Recognition of a DUF4440 domain-containing protein by a helical minibinder

A binding site built largely from strands and loops poses a mixed chemical problem. Its hydrophobic side chains lie among charged groups and exposed peptide backbone, so a partner must cover the greasy parts without stranding polar atoms away from water. The DUF4440 domain-containing protein from Chitinibacteraceae presented such a site to a 66-residue minibinder of three helices.

Target sequence: MTTHELKDVLKALEVALHQPERRGDAHFAGKLLHDDFVEFGSSGQAYDKARIMDYLVREEPAAPIRVWSQDYQLQVQNGQLCLLLYKSAHIGAEGSLSGHALRSSVWLQTGEGWQMIFHQGTPMAPFDVALVNESQLGVEP

Starting binder: SKMTKEEAKELIKLRRELLRLLGQPPSDEIKKEVKEIRKKVYAIFDNNPDLVEYKVTFYQLFKKYQ

All structures and binding effects here, however believable, were computed and never measured. Each design was built on the current lead, the best binder up to that point, and compared with it.

The first design combined Ala8→Trp in helix 1 with Val56→Phe in helix 3. Ala8 had touched target Val139, while Val56 sat among target Trp68, Ile91, Gly95 and Leu97. The pair was predicted to bind worse, and no reliable bound structure emerged. Either bulky ring may have crowded its surroundings.

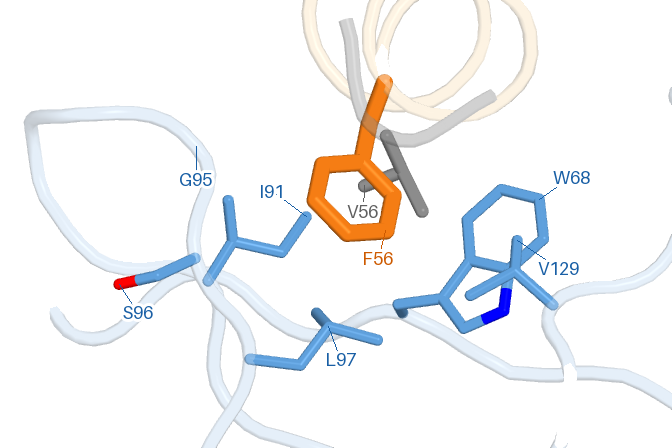
Val56→Phe near target Trp68, Ile91 and Leu97, with the old side chain gray, the new one orange and target residues blue. In every panel, a dashed line is a polar contact in that particular model; the text counts only contacts that most of the models share.

Tyr59→His altered a helix 3 ring that lay against target Glu94, Gly95 and Ser96. Predicted binding was worse, and the binder's placement became uncertain. Glycine leaves the backbone exposed, and tyrosine may have covered that surface better than the smaller, more polar imidazole.

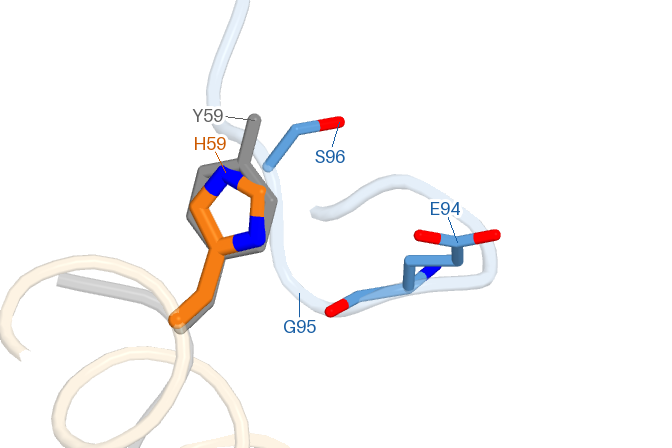
Tyr59→His beside target Glu94, Gly95 and Ser96.

Arg16→Gln in helix 1 came with Val52→Thr in helix 3. The arginine had formed a salt bridge with target Glu134, and the valine had met target Arg66 and Ile91. This design was predicted to bind about as well and was set aside. Thr52 kept both neighbors, while Gln16 only grazed Glu134. Binder Arg15 now touched that glutamate, perhaps compensating.

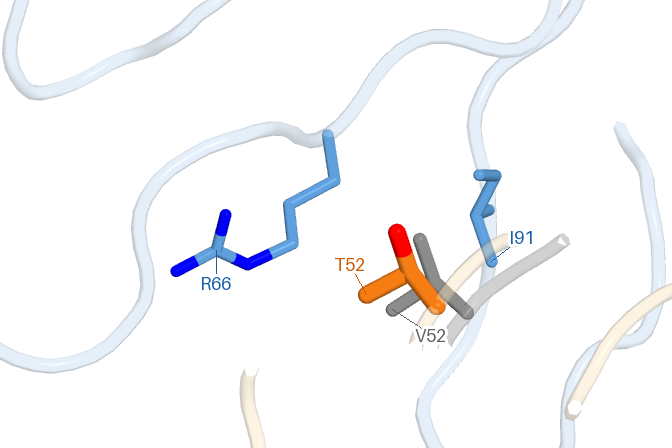
Val52→Thr beside target Arg66 and Ile91.

Tyr59→Arg and Gln60→Arg changed adjacent helix 3 residues, which had rested on target residues 94 to 96 and Val129, respectively. The result was predicted to bind worse. Without a dependable model of the complex, loss of the ring and addition of charge both remained possible causes.

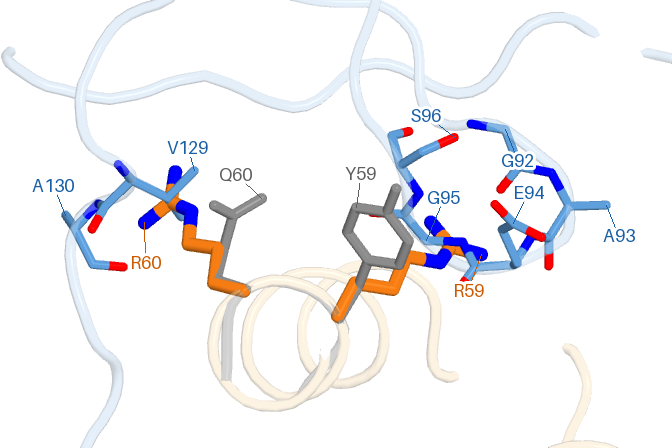
Tyr59→Arg and Gln60→Arg, overlaid on the earlier pose, near target Glu94, Gly95, Ser96 and Val129.

Leu11→Ile in helix 1 accompanied Thr57→Gln in helix 3. Leu11 had only brushed target Leu137, and Thr57 had leaned on target Val132. Predicted to bind better, this design became the current lead. Ile11 made no lasting contact, but Gln57 hydrogen-bonded to the backbone of target Ala130 and Val132 and lay against Leu131. The longer side chain, whose amide both donates and accepts hydrogen bonds, apparently reached groups that threonine could not, although this pair alone could not assign the credit.

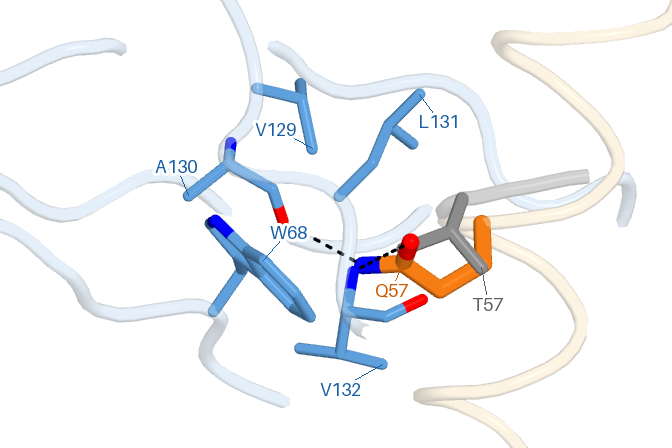
Thr57→Gln near target Ala130, Leu131 and Val132.

Glu53→His replaced a helix 3 acid resting on target Trp68. Predicted binding hardly moved, so glutamate stayed. The histidine met the same tryptophan and gained no hydrogen bond to the target.

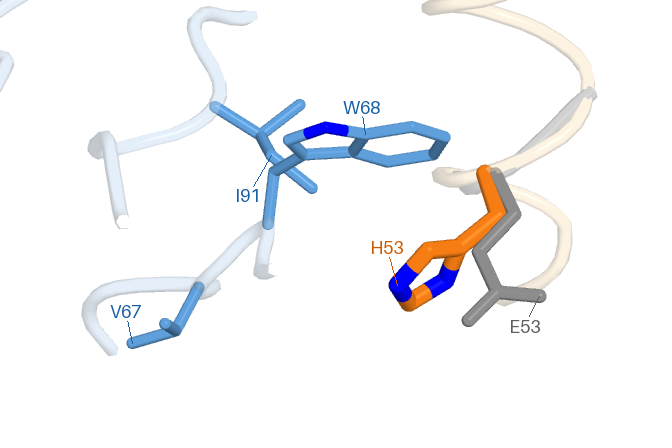
Glu53→His near target Val67, Trp68 and Ile91.

Arg16→Phe was tried with Lys55→Asp in helix 3. Arg16 had paired with target Glu134, and Lys55 had hydrogen-bonded to the backbone of target Ala93. The design was predicted to bind far worse and could not be placed reliably. Removing two positive charges and adding a negative one probably suited the target's nearby Glu94 and Glu134 poorly.

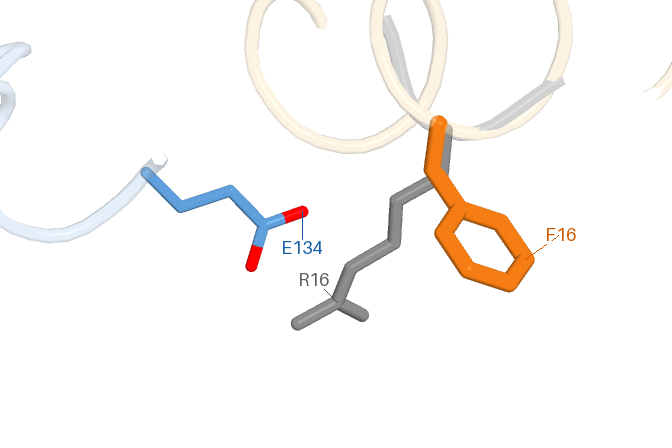
Arg16→Phe, overlaid on the earlier pose, beside target Glu134.

Glu53→Leu and Tyr59→Gln changed the residues lying on target Trp68 and on target residues 94 to 96. Much worse binding was predicted, with no trustworthy bound arrangement. This agreed with the earlier losses of Tyr59, though the leucine may also have contributed.

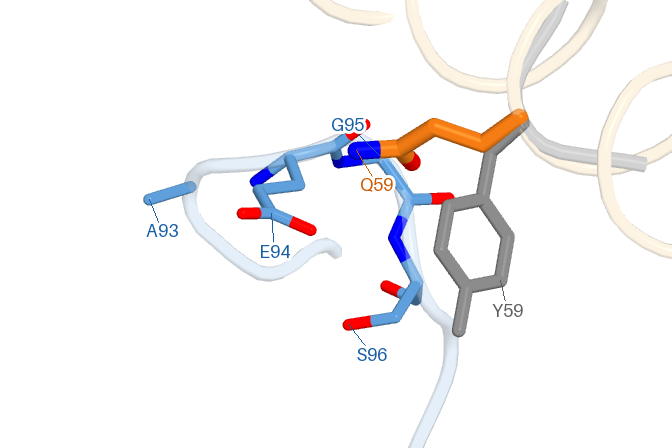
Tyr59→Gln, overlaid on the earlier pose, near target Glu94, Gly95 and Ser96.

Tyr54→Phe removed the hydroxyl from a helix 3 residue that touched target Leu137 and hydrogen-bonded to the backbone of Leu137 and Gly138. The prediction for binding was essentially unchanged, and the current lead stood. Phe54 kept the packing without the hydrogen bonds, suggesting that those bonds had offered little advantage over bonds to water.

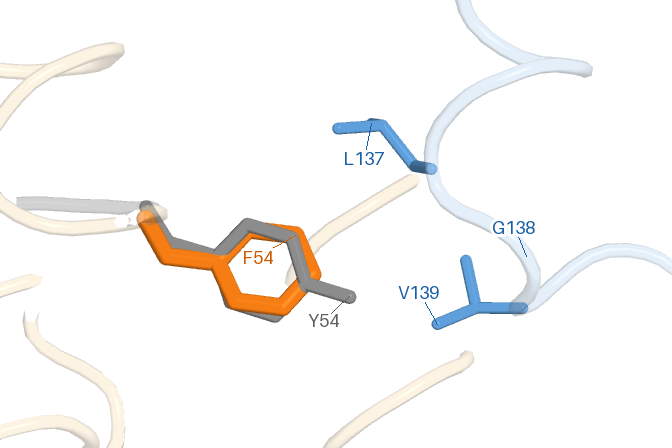
Tyr54→Phe beside target Leu137, Gly138 and Val139.

Tyr54→Thr exchanged the same ring, still engaged with target Leu137 and Gly138, for a short alcohol. This design was predicted to bind better and became the current lead. Thr54 retained packing and a backbone hydrogen bond with Leu137. Binder Lys2, Ile11 and Gln57 gained contacts with target Pro141, Val139 and Leu137, respectively, so the smaller residue may have let the target's C-terminal tail settle more favorably.

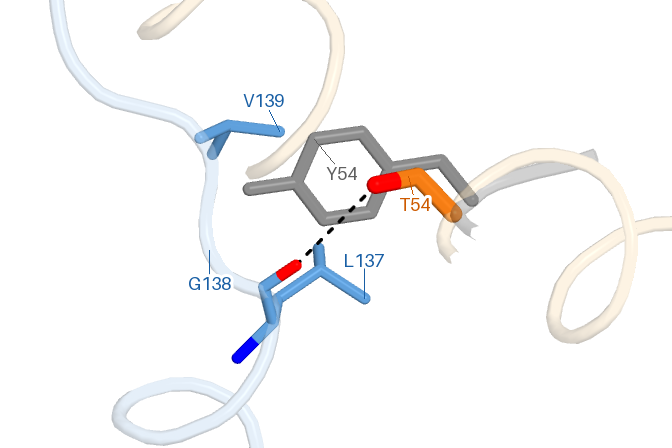
Tyr54→Thr beside target Leu137, Gly138 and Val139.

In helix 2, Arg38→Lys changed a residue that formed a salt bridge with target Glu94. The design was predicted to bind about equally well and was not kept. Lys38 had no persistent partner on the target, which implied that the bridge had been worth little.

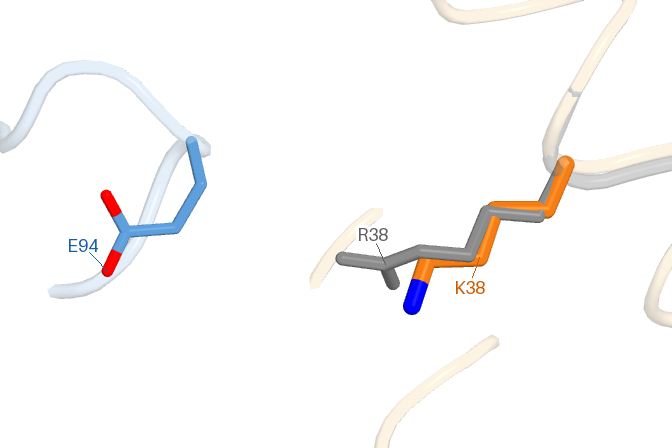
Arg38→Lys near target Glu94.

Gln57→Thr restored the original residue where glutamine had bonded to the backbone of target Ala130 and Val132 and touched Leu131 and Leu137. The reversion was predicted to bind far worse, leaving no credible complex. Made alone, it pointed to Gln57 as the likely source of the earlier gain alongside Ile11.

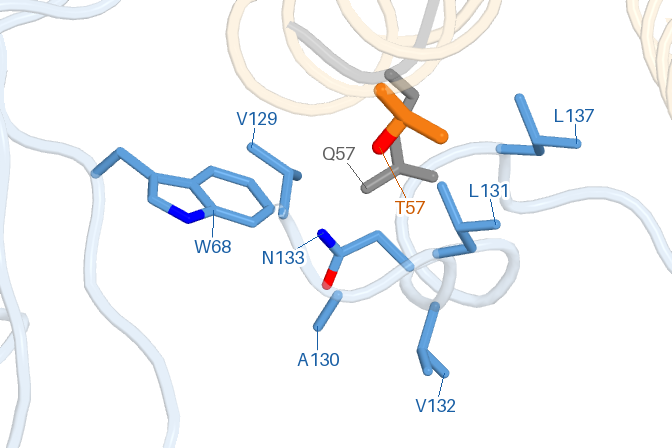
Gln57→Thr near target Ala130, Leu131, Val132 and Leu137.

Val56→Ile was paired with Gln60→Tyr. Val56 had occupied the hydrophobic patch around target Trp68 and Ile91, and Gln60 had touched target Val129 and Leu131. Predicted binding was far worse. Yet Ile56 kept the same neighbors, and Tyr60 added a hydrogen bond to the backbone of target Leu97. Target Arg66 lost its salt bridge with binder Asp50 and its contact with binder Val52, hinting that added bulk shifted the helix, but the contacts did not fully explain so large a loss.

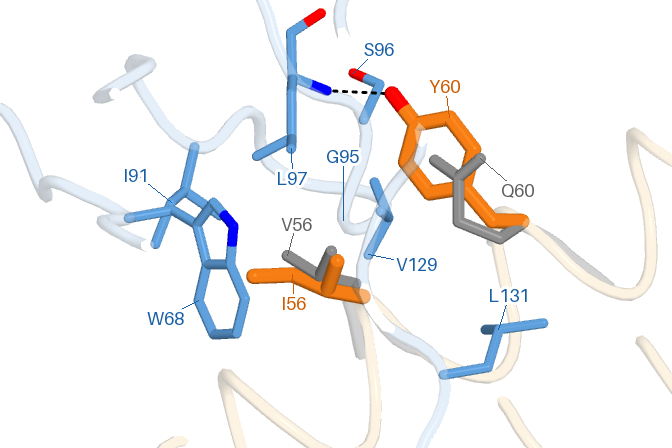
Val56→Ile and Gln60→Tyr among target Trp68, Ile91, Leu97 and Val129.

Glu53→His was tried again, now beside Thr54, with the glutamate still resting on target Trp68. This time the design was predicted to bind better, and it became the current lead. His53 kept the tryptophan contact and hydrogen-bonded to the backbone of target Val67. The smaller neighbor may have allowed a geometry unavailable beside Tyr54, a reason to retest neutral replacements when their surroundings change.

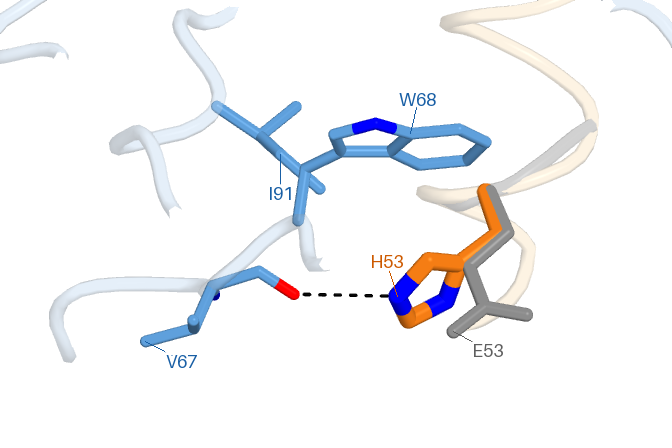
Glu53→His beside target Val67, Trp68 and Ile91.

Tyr59→Leu put a branched aliphatic side chain where the ring had spanned target Glu94, Gly95 and Ser96. It was predicted to bind worse. Leu59 reached only Gly95, and binder Tyr42 lost its packing and backbone hydrogen bond with Glu94. Hydrophobicity alone seemed no substitute for tyrosine's broad ring.

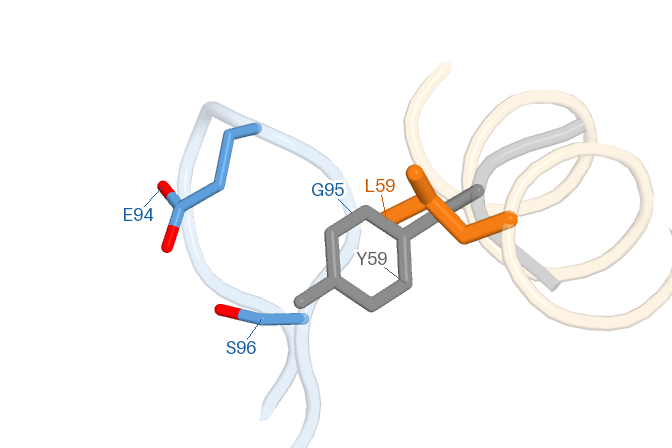
Tyr59→Leu beside target Glu94, Gly95 and Ser96.

Lys5→Trp and Ile12→Lys both fell in helix 1. Lys5 had touched target Pro141, and Ile12 had met target Glu134 and Val139. Better binding was predicted, and both replacements entered the current lead. Trp5 held no stable contact, while Lys12 lay against Glu134, as binder Arg16 now did again. Extra positive charge near that acid may have helped, but Lys12 showed no salt bridge, and neither replacement was tested alone.

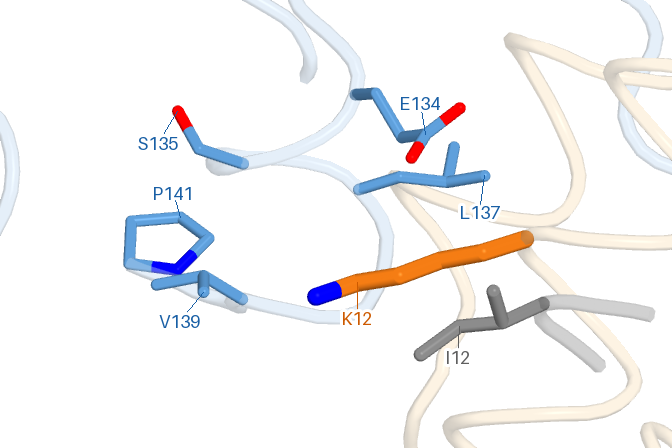
Ile12→Lys near target Glu134, Leu137 and Val139.

Gln57→Met substituted a thioether for the amide that bonded to the backbone of target Ala130 and Val132. The design was predicted to bind worse. Met57 touched target Trp68 and Val132 but made neither hydrogen bond, suggesting that the position needed polarity as well as length.

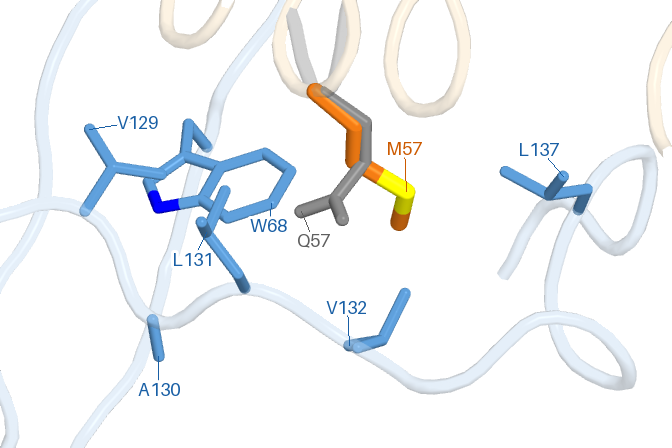
Gln57→Met near target Trp68, Ala130 and Val132.

The best design overall carried Lys5→Trp, Leu11→Ile, Ile12→Lys, Glu53→His, Tyr54→Thr and Thr57→Gln. It was predicted to bind far better than the starting binder, and its interface was modelled with confidence.

Final binder: SKMTWEEAKEIKKLRRELLRLLGQPPSDEIKKEVKEIRKKVYAIFDNNPDLVHTKVQFYQLFKKYQ

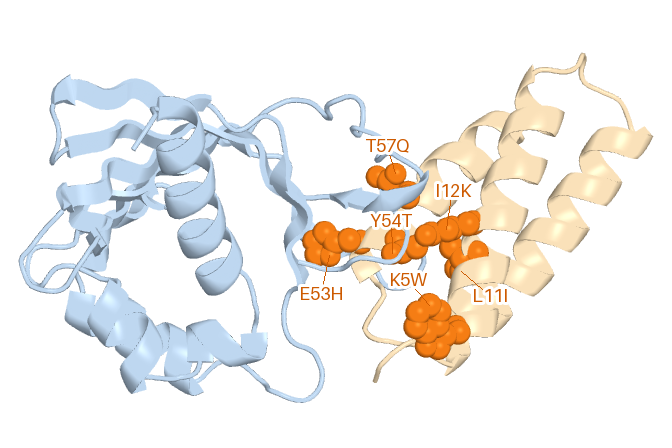
The final complex, with the target pale blue, the binder pale orange and side chains that differ from the start as orange spheres.

The predictions favored an interface carried by binder helix 3, with polar groups placed to meet the target's backbone. They preferred glutamine at 57 for target Ala130 and Val132, a small threonine at 54 against the target's tail and, beside that threonine, histidine at 53 for target Val67 and Trp68. Tyrosine at 59 over target residues 94 to 96 fared better than every alternative tried. A compact Val56 in the hydrophobic patch, Lys55 near target Glu94 and basic helix 1 residues near target Glu134 completed the favored design, though the evidence for these came from paired replacements. The predictions argued against giving up Tyr59, shortening residue 57 or removing its amide, enlarging residues 56 and 60 together, and stripping the positive charges from both 16 and 55.